# Nanobody Recognition of a Pontibacter STAS/SEC14 Domain-Containing Protein

The surface covered by the nanobody on its target, a STAS/SEC14 domain-containing protein from Pontibacter, comprised largely hydrophobic strand residues together with helices and loops bearing acidic, polar and aromatic side chains. All structures and binding outcomes described here were predicted computationally, and none was measured.

Target sequence: MNVYKSVSLEVSTGESHRRLLLRCRAKLNSIEFREGVVEALQHAEAHQIKQWLLDLREIGELDEEEEEWLQRYLFPCLMSKLGTGNYVAMVLSNRCYRNMEEQSGSFGLESYNEMVIIKVFCHLVDAESWLDGKEASQAS

Starting nanobody: QLQLVESGGGLVQAGGSMRLSCAASRNVDYSRVGWHRQAPGKQRELVAKIFFGSTTYADSVKGRFTISRDNTKNTVYLQMNSLKVEDTAVYYCAAVLYFSFKVYWGQGTQVTVSS

Co-folded model of the target and the binder:
């Protein structure tokens, strides 16, 4: 299902409708970016979706204002609107992933508490497998 | 661009206490922040980290060190108690900004524990 679509950002649900997929394209437009994130959060709240797959391999570099907006808006909204068990898989380009790994190892690649669990990947398949594992452990 | 400035290091006797501060140039409330240390001739190692109020510690410092955050001051602290000579190192603050895809490091502060 398509939740939001623009030139620079696409937001959709996966085939199972239990995951939000955000795919950023070449040059991100800040208006489209914020609109897409707001629509994604509204959809996640309405449908109780707690799995996020952020395909950021082609995002490029965000302006400091957009980074700050995301820091103050996305994660706090996940916690306040959806509570515990929010999983965020971030897929980076190979170069960005290696840079984070070289700078800090796992310190930069994983962050978690009981409300938001973030993990960084360089391959989409690995991110999907990680999210699938969380769905299987909860389904009973 | 995020800047991290450590302070509070110095000379302290074994068994003593010391508090390190990491002042951030902008809000890091929703970022992972951690303290690392590097002793002479050794690899840099994680000491403590904080993410949305969840804290984790290296086994060597559990029960002696406490990481905390004052969001009104954009500052992360490391309270170090029952200090040992083995705790002598340069201590570095680090923060992850997920959407800049970078880990930012301070320049470090020296902690020296004398017997």
């Amino acid at each position: 299902m398509n939740v939001y679509k623009s030139v620079s950002l696409e937001v959709s649900t996966g085939e199972s409708h239990r995951r939000l997929l955000l795919r950023c394209r070449a040059k991100l437009n800040s208006i489209e970016f914020r609109e897409g994130v707001v629509e994604a959060l509204q959809h996640a709240e309405a449908h109780q979706i707690k799995q996020w797959l952020l395909d950021l391999r082609e995002i490029g570099e965000l302006d400091e204002e957009e980074e700050e907006w995301l820091q103050r808006y996305l994660f706090p909204c996940l916690m306040s609107k959806l509570g515990t068990g929010n999983y965020v898989a971030m897929v980076l380009s190979n170069r960005c992933y290696r840079n984070m790994e070289e700078q800090s190892g796992s310190f930069g690649l994983e962050s978690y508490n009981e409300m938001v669990i973030i993990k960084v990947f360089c391959h989409l398949v690995d991110a999907e497998s990680w999210l699938d594992g969380k769905e299987a452990s909860q389904a009973s | 661009q995020l800047q991290l400035v450590e302070s509070g290091g110095g000379l302290v006797q074994a068994g003593g206490s010391m508090r390190l501060s990491c002042a951030a140039s902008r809000n890091v409330d929703y970022s992972r922040v951690g303290w690392h240390r590097q002793a002479p001739g050794k690899q840099r190692e994680l000491v403590a980290k904080i993410f949305f109020g969840s804290t984790t510690y290296a086994d060597s410092v559990k029960g002696r060190f406490t990481i905390s955050r004052d969001n009104t001051k954009n500052t992360v602290y490391l309270q170090m108690n029952s200090l040992k000579v083995e705790d002598t190192a340069v201590y570095y603050c680090a923060a992850v900004l997920y959407f800049s895809f970078k880990v930012y490091w301070g320049q470090g502060t020296q902690v020296t524990v004398s017997s």

Residues were numbered sequentially along each chain, without an antibody numbering scheme. Each candidate was made by mutating the template, the best nanobody so far, and was compared with it.

## The CDR loops along the target's strands and helices

The first candidate, p.Phe51Trp + p.Leu97Ser, was predicted to leave binding essentially unchanged. In CDR2, tryptophan kept the phenylalanine's contacts with target Ser111, Tyr112 and Ile118 and added Phe75, Asn113 and Val116. In CDR3, a leucine grazing target Gln71 became a serine hydrogen-bonded to Glu67. The added contacts brought no evident benefit, and the template was retained.

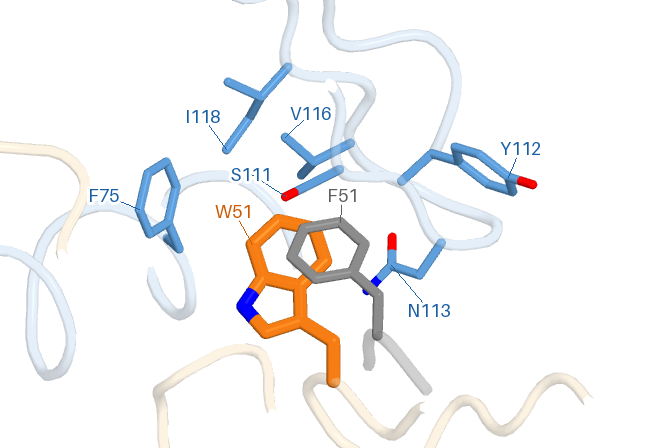
The p.Phe51Trp site, with the old side chain gray, the new one orange and target residues, including Tyr112 and Ile118, blue. Throughout, dashed lines are the polar contacts of just the one model drawn; the text follows the consensus of the predictions, so the two can differ.

For p.Tyr30Trp + p.Ser100Tyr, the predicted effect was negative. The CDR1 tryptophan exchanged target Arg72 for Phe75 and Met79, while the CDR3 tyrosine spread over target Leu62, Asp63, Glu64 and Glu67. Binder Phe52 and Phe99 both lost target Phe75, suggesting that the added bulk displaced existing packing.

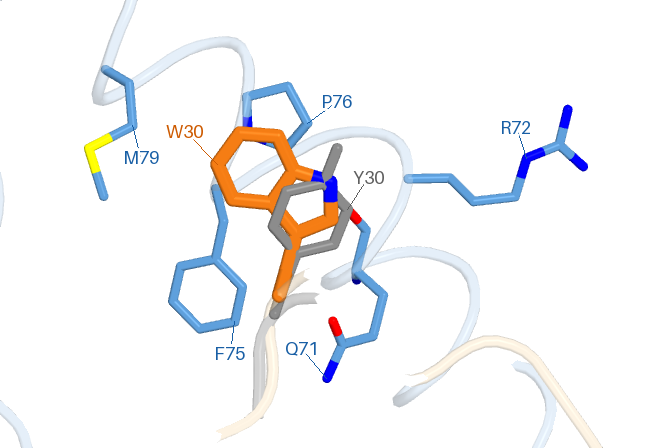
Mutation p.Tyr30Trp beside target Gln71, Phe75 and Met79.

The CDR3 mutation p.Val103His was predicted to impair binding. Histidine hydrogen-bonded to target Ser104 and reached Met100, but gave up the valine's contact with Phe107. A small nonpolar side chain probably suited that aromatic ring better.

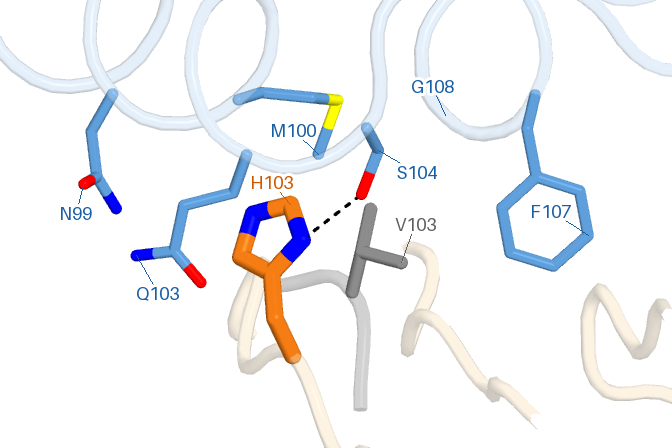
Mutation p.Val103His beside target Met100, Ser104 and Phe107.

In CDR1, p.Arg32Ile was predicted to stabilize the complex, and this candidate became the template. Isoleucine still lay against target Phe107 and Ser111, although it lacked the arginine's hydrogen bonds to Ser111 and the backbone of Phe107 and Glu110. Those bonds may not have repaid the cost of confining a long, charged side chain without a salt bridge.

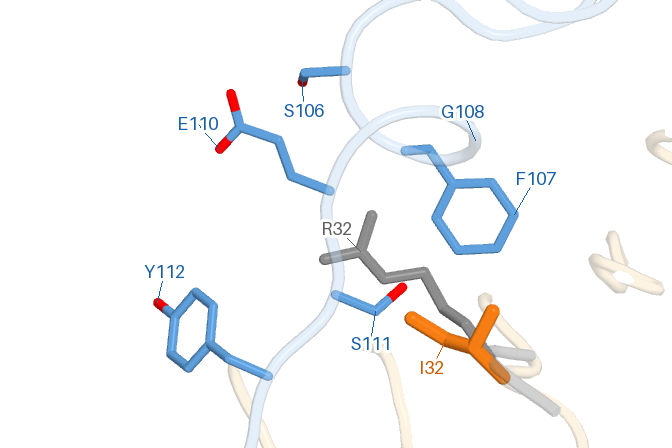
Mutation p.Arg32Ile beside target Phe107, Glu110 and Ser111.

## The central residues of CDR3

Candidate p.Phe51Thr + p.Phe99Tyr was predicted to destabilize the complex severely. Threonine scarcely reached the strand surface that binder Phe51 had covered. Tyrosine kept target Leu70 and gained Leu62, but lost Glu67, Gln71, Phe75 and Met90. Its hydroxyl may have been unwelcome in this mostly nonpolar pocket, although either mutation could have caused the decline.

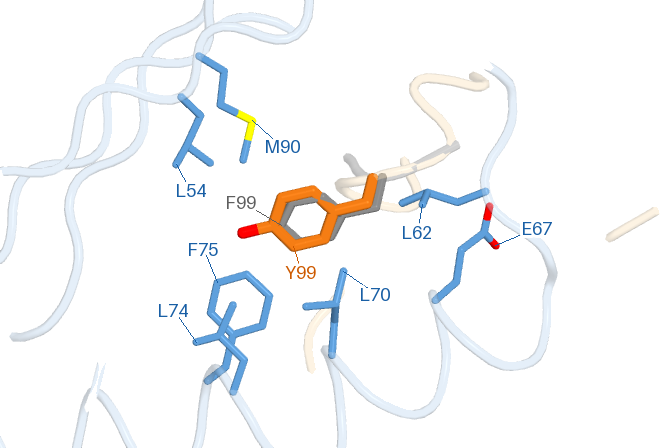
Mutation p.Phe99Tyr among target Leu62, Leu70, Phe75 and Met90.

The predicted effect of p.Ser54Asn + p.Tyr98Glu was strongly negative. The CDR2 asparagine kept target Asn113 and added Tyr112. Glutamate preserved the tyrosine's hydrogen bond to target Ser111 but lost its packing against Met90, Met100, Ile118 and Val120. Exchanging a ring for a charge on this hydrophobic surface seemed the likelier cause.

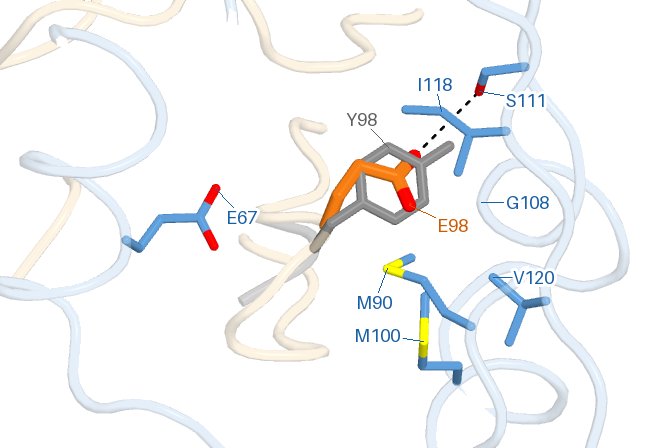
Mutation p.Tyr98Glu among target Met90, Ser111 and Ile118.

With p.Ser100Gln, predicted binding hardly changed, and the template stood. Glutamine hydrogen-bonded to target Glu67, as serine had, and also rested against it. Either neutral polar side chain apparently sufficed beside this acidic helix residue.

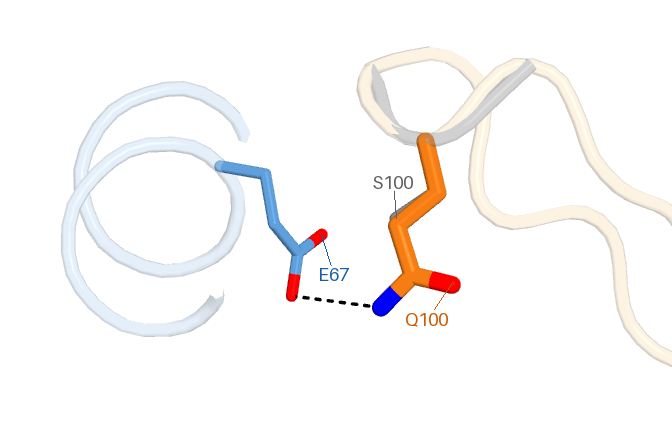
Mutation p.Ser100Gln beside target Glu67.

## CDR2 on the strand surface

Together, p.Phe51Tyr + p.Leu97Ala were predicted to impair binding. Tyrosine exchanged target Ile118 for Val116, and alanine contacted target Glu67. Elsewhere, binder Tyr98 lost its hydrogen bond to target Ser111, and binder Arg26 its salt bridge to Glu67. These scattered changes did not single out either mutation.

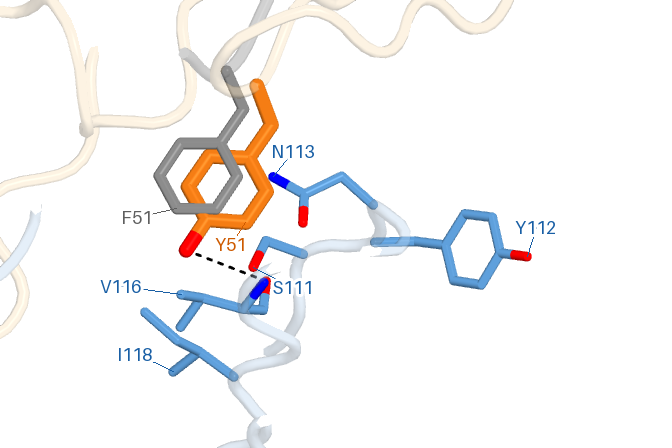
Mutation p.Phe51Tyr beside target Tyr112, Val116 and Ile118.

On its own, p.Phe51Val was predicted to destabilize the complex. The backbone hydrogen bond to target Asn113 survived, but packing against Ser111, Tyr112, Asn113 and Ile118 disappeared. Valine, though hydrophobic, was probably too short to cover this patch.

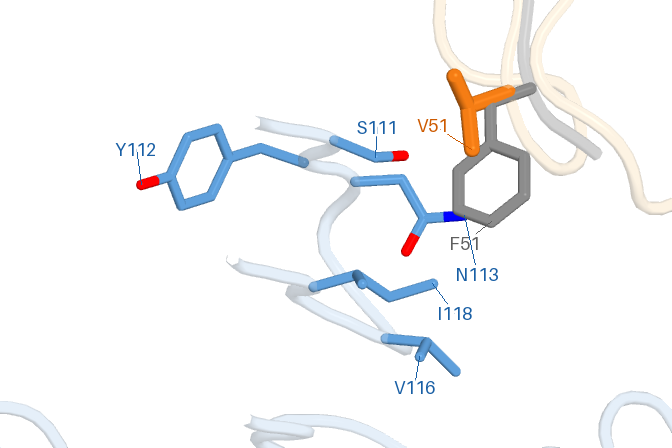
Mutation p.Phe51Val beside target Ser111, Asn113 and Ile118.

## The target's backbone and strand margins

Candidate p.Ile32Gln + p.Phe101Gln was predicted to improve binding greatly and became the template. Binder Gln32 restored the hydrogen bonds that arginine had made to target Phe107, Glu110 and Ser111, now without a charge. In CDR3, Gln101 kept target Leu92 and Cys96, replacing the ring's packing against Leu56 and Ile59 with a hydrogen bond to the Leu56 backbone. Both amides plausibly satisfied polar groups on the target, but their contributions were not separated.

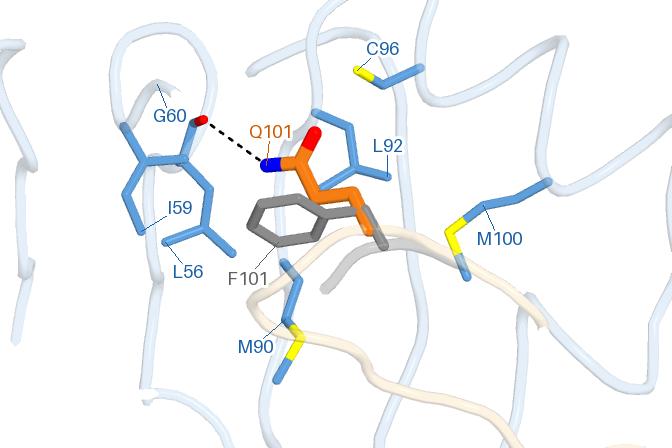
Mutation p.Phe101Gln among target Leu56, Leu92 and Cys96.

The predicted effect of p.Phe51Trp + p.Phe52Ile was neutral. The CDR2 isoleucine kept target Met79, released Phe75 and Pro76, and bonded through its backbone to Asn113. Tryptophan picked up target Phe75, so the loop appeared mainly to redistribute its contacts.

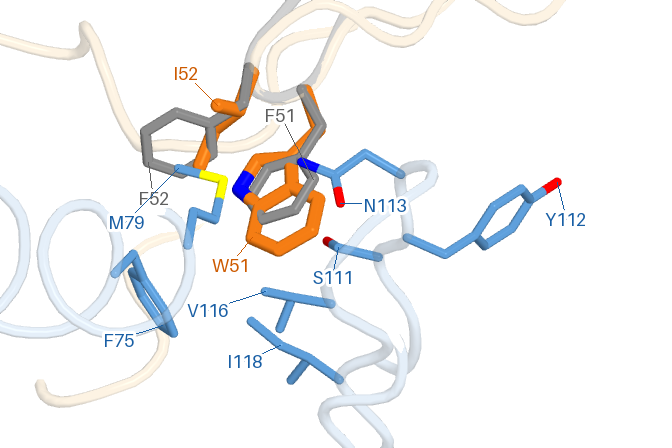
Mutations p.Phe51Trp + p.Phe52Ile beside target Phe75, Met79 and Asn113.

Tested alone, p.Phe51Trp left predicted stability about the same and was not adopted. The larger ring kept every contact of the phenylalanine and added target Phe75, implying that the extra size was tolerated but unnecessary.

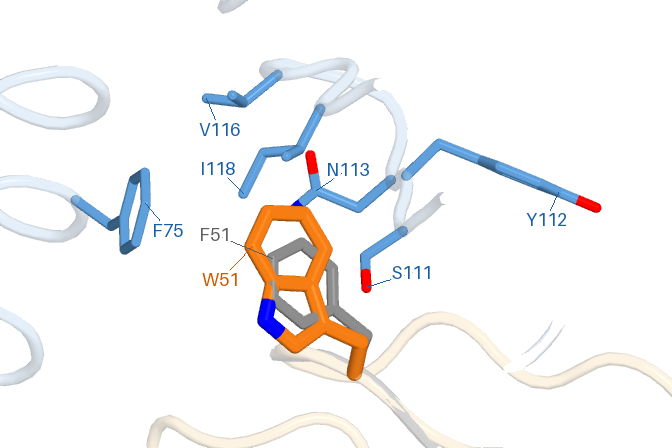
Mutation p.Phe51Trp beside target Phe75, Tyr112 and Val116.

## The surroundings of target Phe107

Candidate p.Lys49Arg + p.Val103His was predicted to destabilize the complex. The CDR2 arginine kept the lysine's contact with target Phe107 and added packing and a hydrogen bond at Tyr112. Histidine again bonded to target Ser104 while losing Phe107. Its earlier result as a single mutation made it the more probable cause.

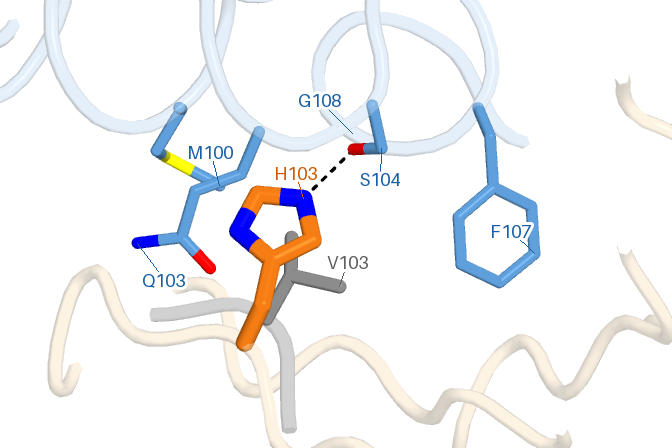
Mutation p.Val103His beside target Gln103, Ser104 and Phe107.

For p.Tyr30Phe + p.Ala94Asp, the predicted effect was markedly negative. Phenylalanine kept target Gln71 but lost Arg72 and Pro76. At the base of CDR3, aspartate touched target Phe107 as alanine had, presumably leaving a poorly solvated charge against the ring. Neither mutation was examined alone.

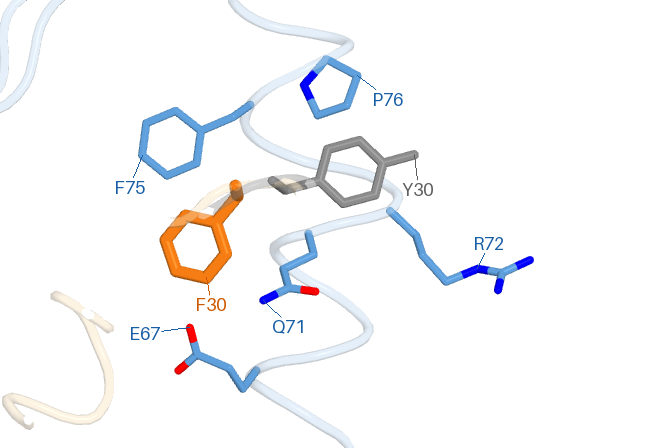
Mutation p.Tyr30Phe beside target Gln71, Arg72 and Pro76.

## The hydrophobic pocket and its neighboring helix

Mutation p.Phe99Arg was predicted to impair binding severely. Arginine reached target Phe33, Ile59 and Leu62 but lost Leu54, Gln71, Phe75 and Met90. It formed no salt bridge with the nearby target Glu67, so its charge was probably left uncompensated among nonpolar side chains.

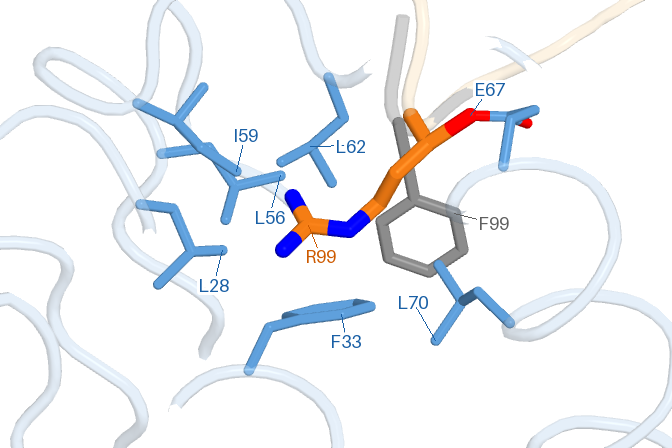
Mutation p.Phe99Arg among target Phe33, Ile59, Leu62 and Leu70.

The pair p.Phe52Ile + p.Tyr98Asp had a negative predicted effect. Isoleucine made the same contacts as in its earlier, neutral pairing, which pointed toward the aspartate. That residue still touched target Met90 and Ile118, but lost Val120 and the hydrogen bonds to Glu67 and Ser111. Like glutamate, it seemed a poor match for the hydrophobic strands.

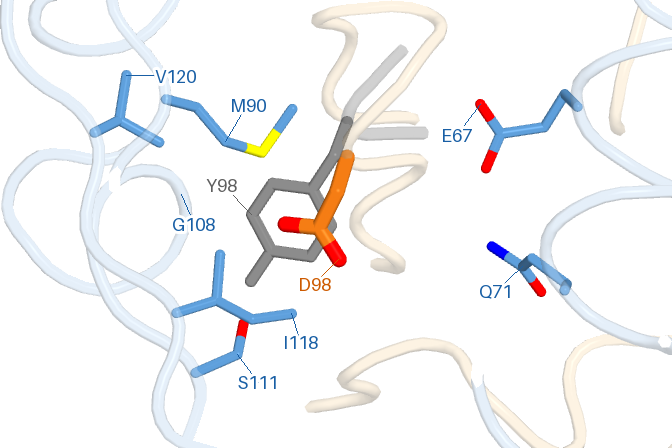
Mutation p.Tyr98Asp among target Met90, Ser111, Ile118 and Val120.

Combining p.Ser31Leu + p.Phe51Leu was predicted to destabilize the complex greatly. In CDR1, leucine could not reproduce the serine's hydrogen bond to target Gln71. In CDR2, leucine bonded through its backbone to target Asn113 but, like valine, lost the ring's strand packing. Both losses may have contributed.

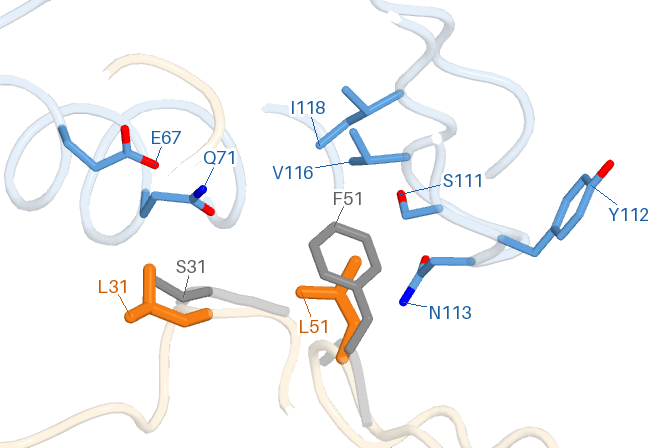
Mutations p.Ser31Leu + p.Phe51Leu beside target Gln71, Tyr112 and Ile118.

Candidate p.Phe52Ile + p.Leu97Ser was predicted to improve binding and became the template. Isoleucine again kept target Met79 and traded Phe75 and Pro76 for a backbone hydrogen bond to Asn113. Serine retained the leucine's contact with target Glu67 and hydrogen-bonded to Glu64, a plausible fit for a hydroxyl on an acidic helix. Each mutation had been neutral alongside p.Phe51Trp, however, so neither could be credited alone.

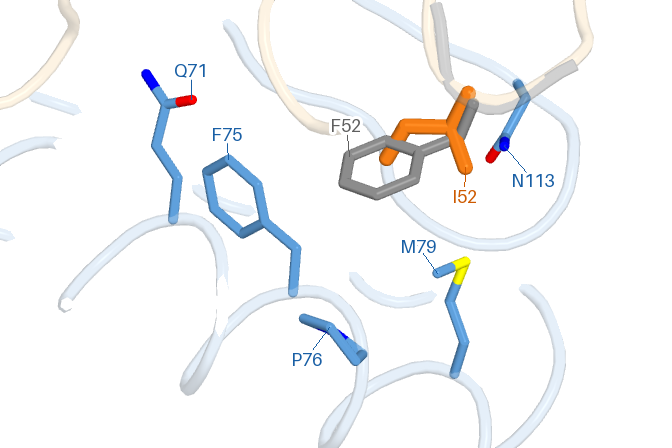
Mutation p.Phe52Ile beside target Phe75, Met79 and Asn113.

## The interface as a whole

The best design carried p.Arg32Gln + p.Phe52Ile + p.Leu97Ser + p.Phe101Gln. Its interface was modelled with confidence, and its predicted binding was far better than that of the starting nanobody.

Final nanobody: QLQLVESGGGLVQAGGSMRLSCAASRNVDYSQVGWHRQAPGKQRELVAKIFIGSTTYADSVKGRFTISRDNTKNTVYLQMNSLKVEDTAVYYCAAVSYFSQKVYWGQGTQVTVSS

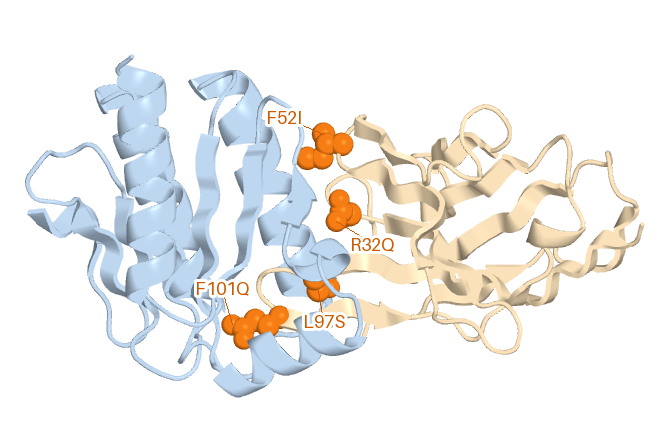
The final complex, with the target pale blue, the binder pale orange and side chains that differ from the start as orange spheres.

The predictions favored an aromatic core in the binder: phenylalanine or tryptophan at position 51 over target Tyr112 and Ile118, Tyr98 against target Met90 and Ser111, and Phe99 in the pocket lined by target Leu54 and Leu70. Target Phe107 was best met by small nonpolar residues, as at binder Ala94 and Val103.

Around this core, the predictions favored neutral hydrogen-bonding groups: binder Gln32 and Gln101 toward the target backbone, Tyr30 and Ser31 near target Gln71, and Ser97 and Ser100 beside target Glu64 and Glu67. The two glutamines were supported only as a pair, as was binder Ser97 with Ile52. Candidates fared worse with charges at binder positions 94, 98 or 99, tyrosine at 99, nonaromatic residues at 51 or histidine at 103, although several of these were seen only in combination. Additional contacts alone did not reliably improve predicted binding.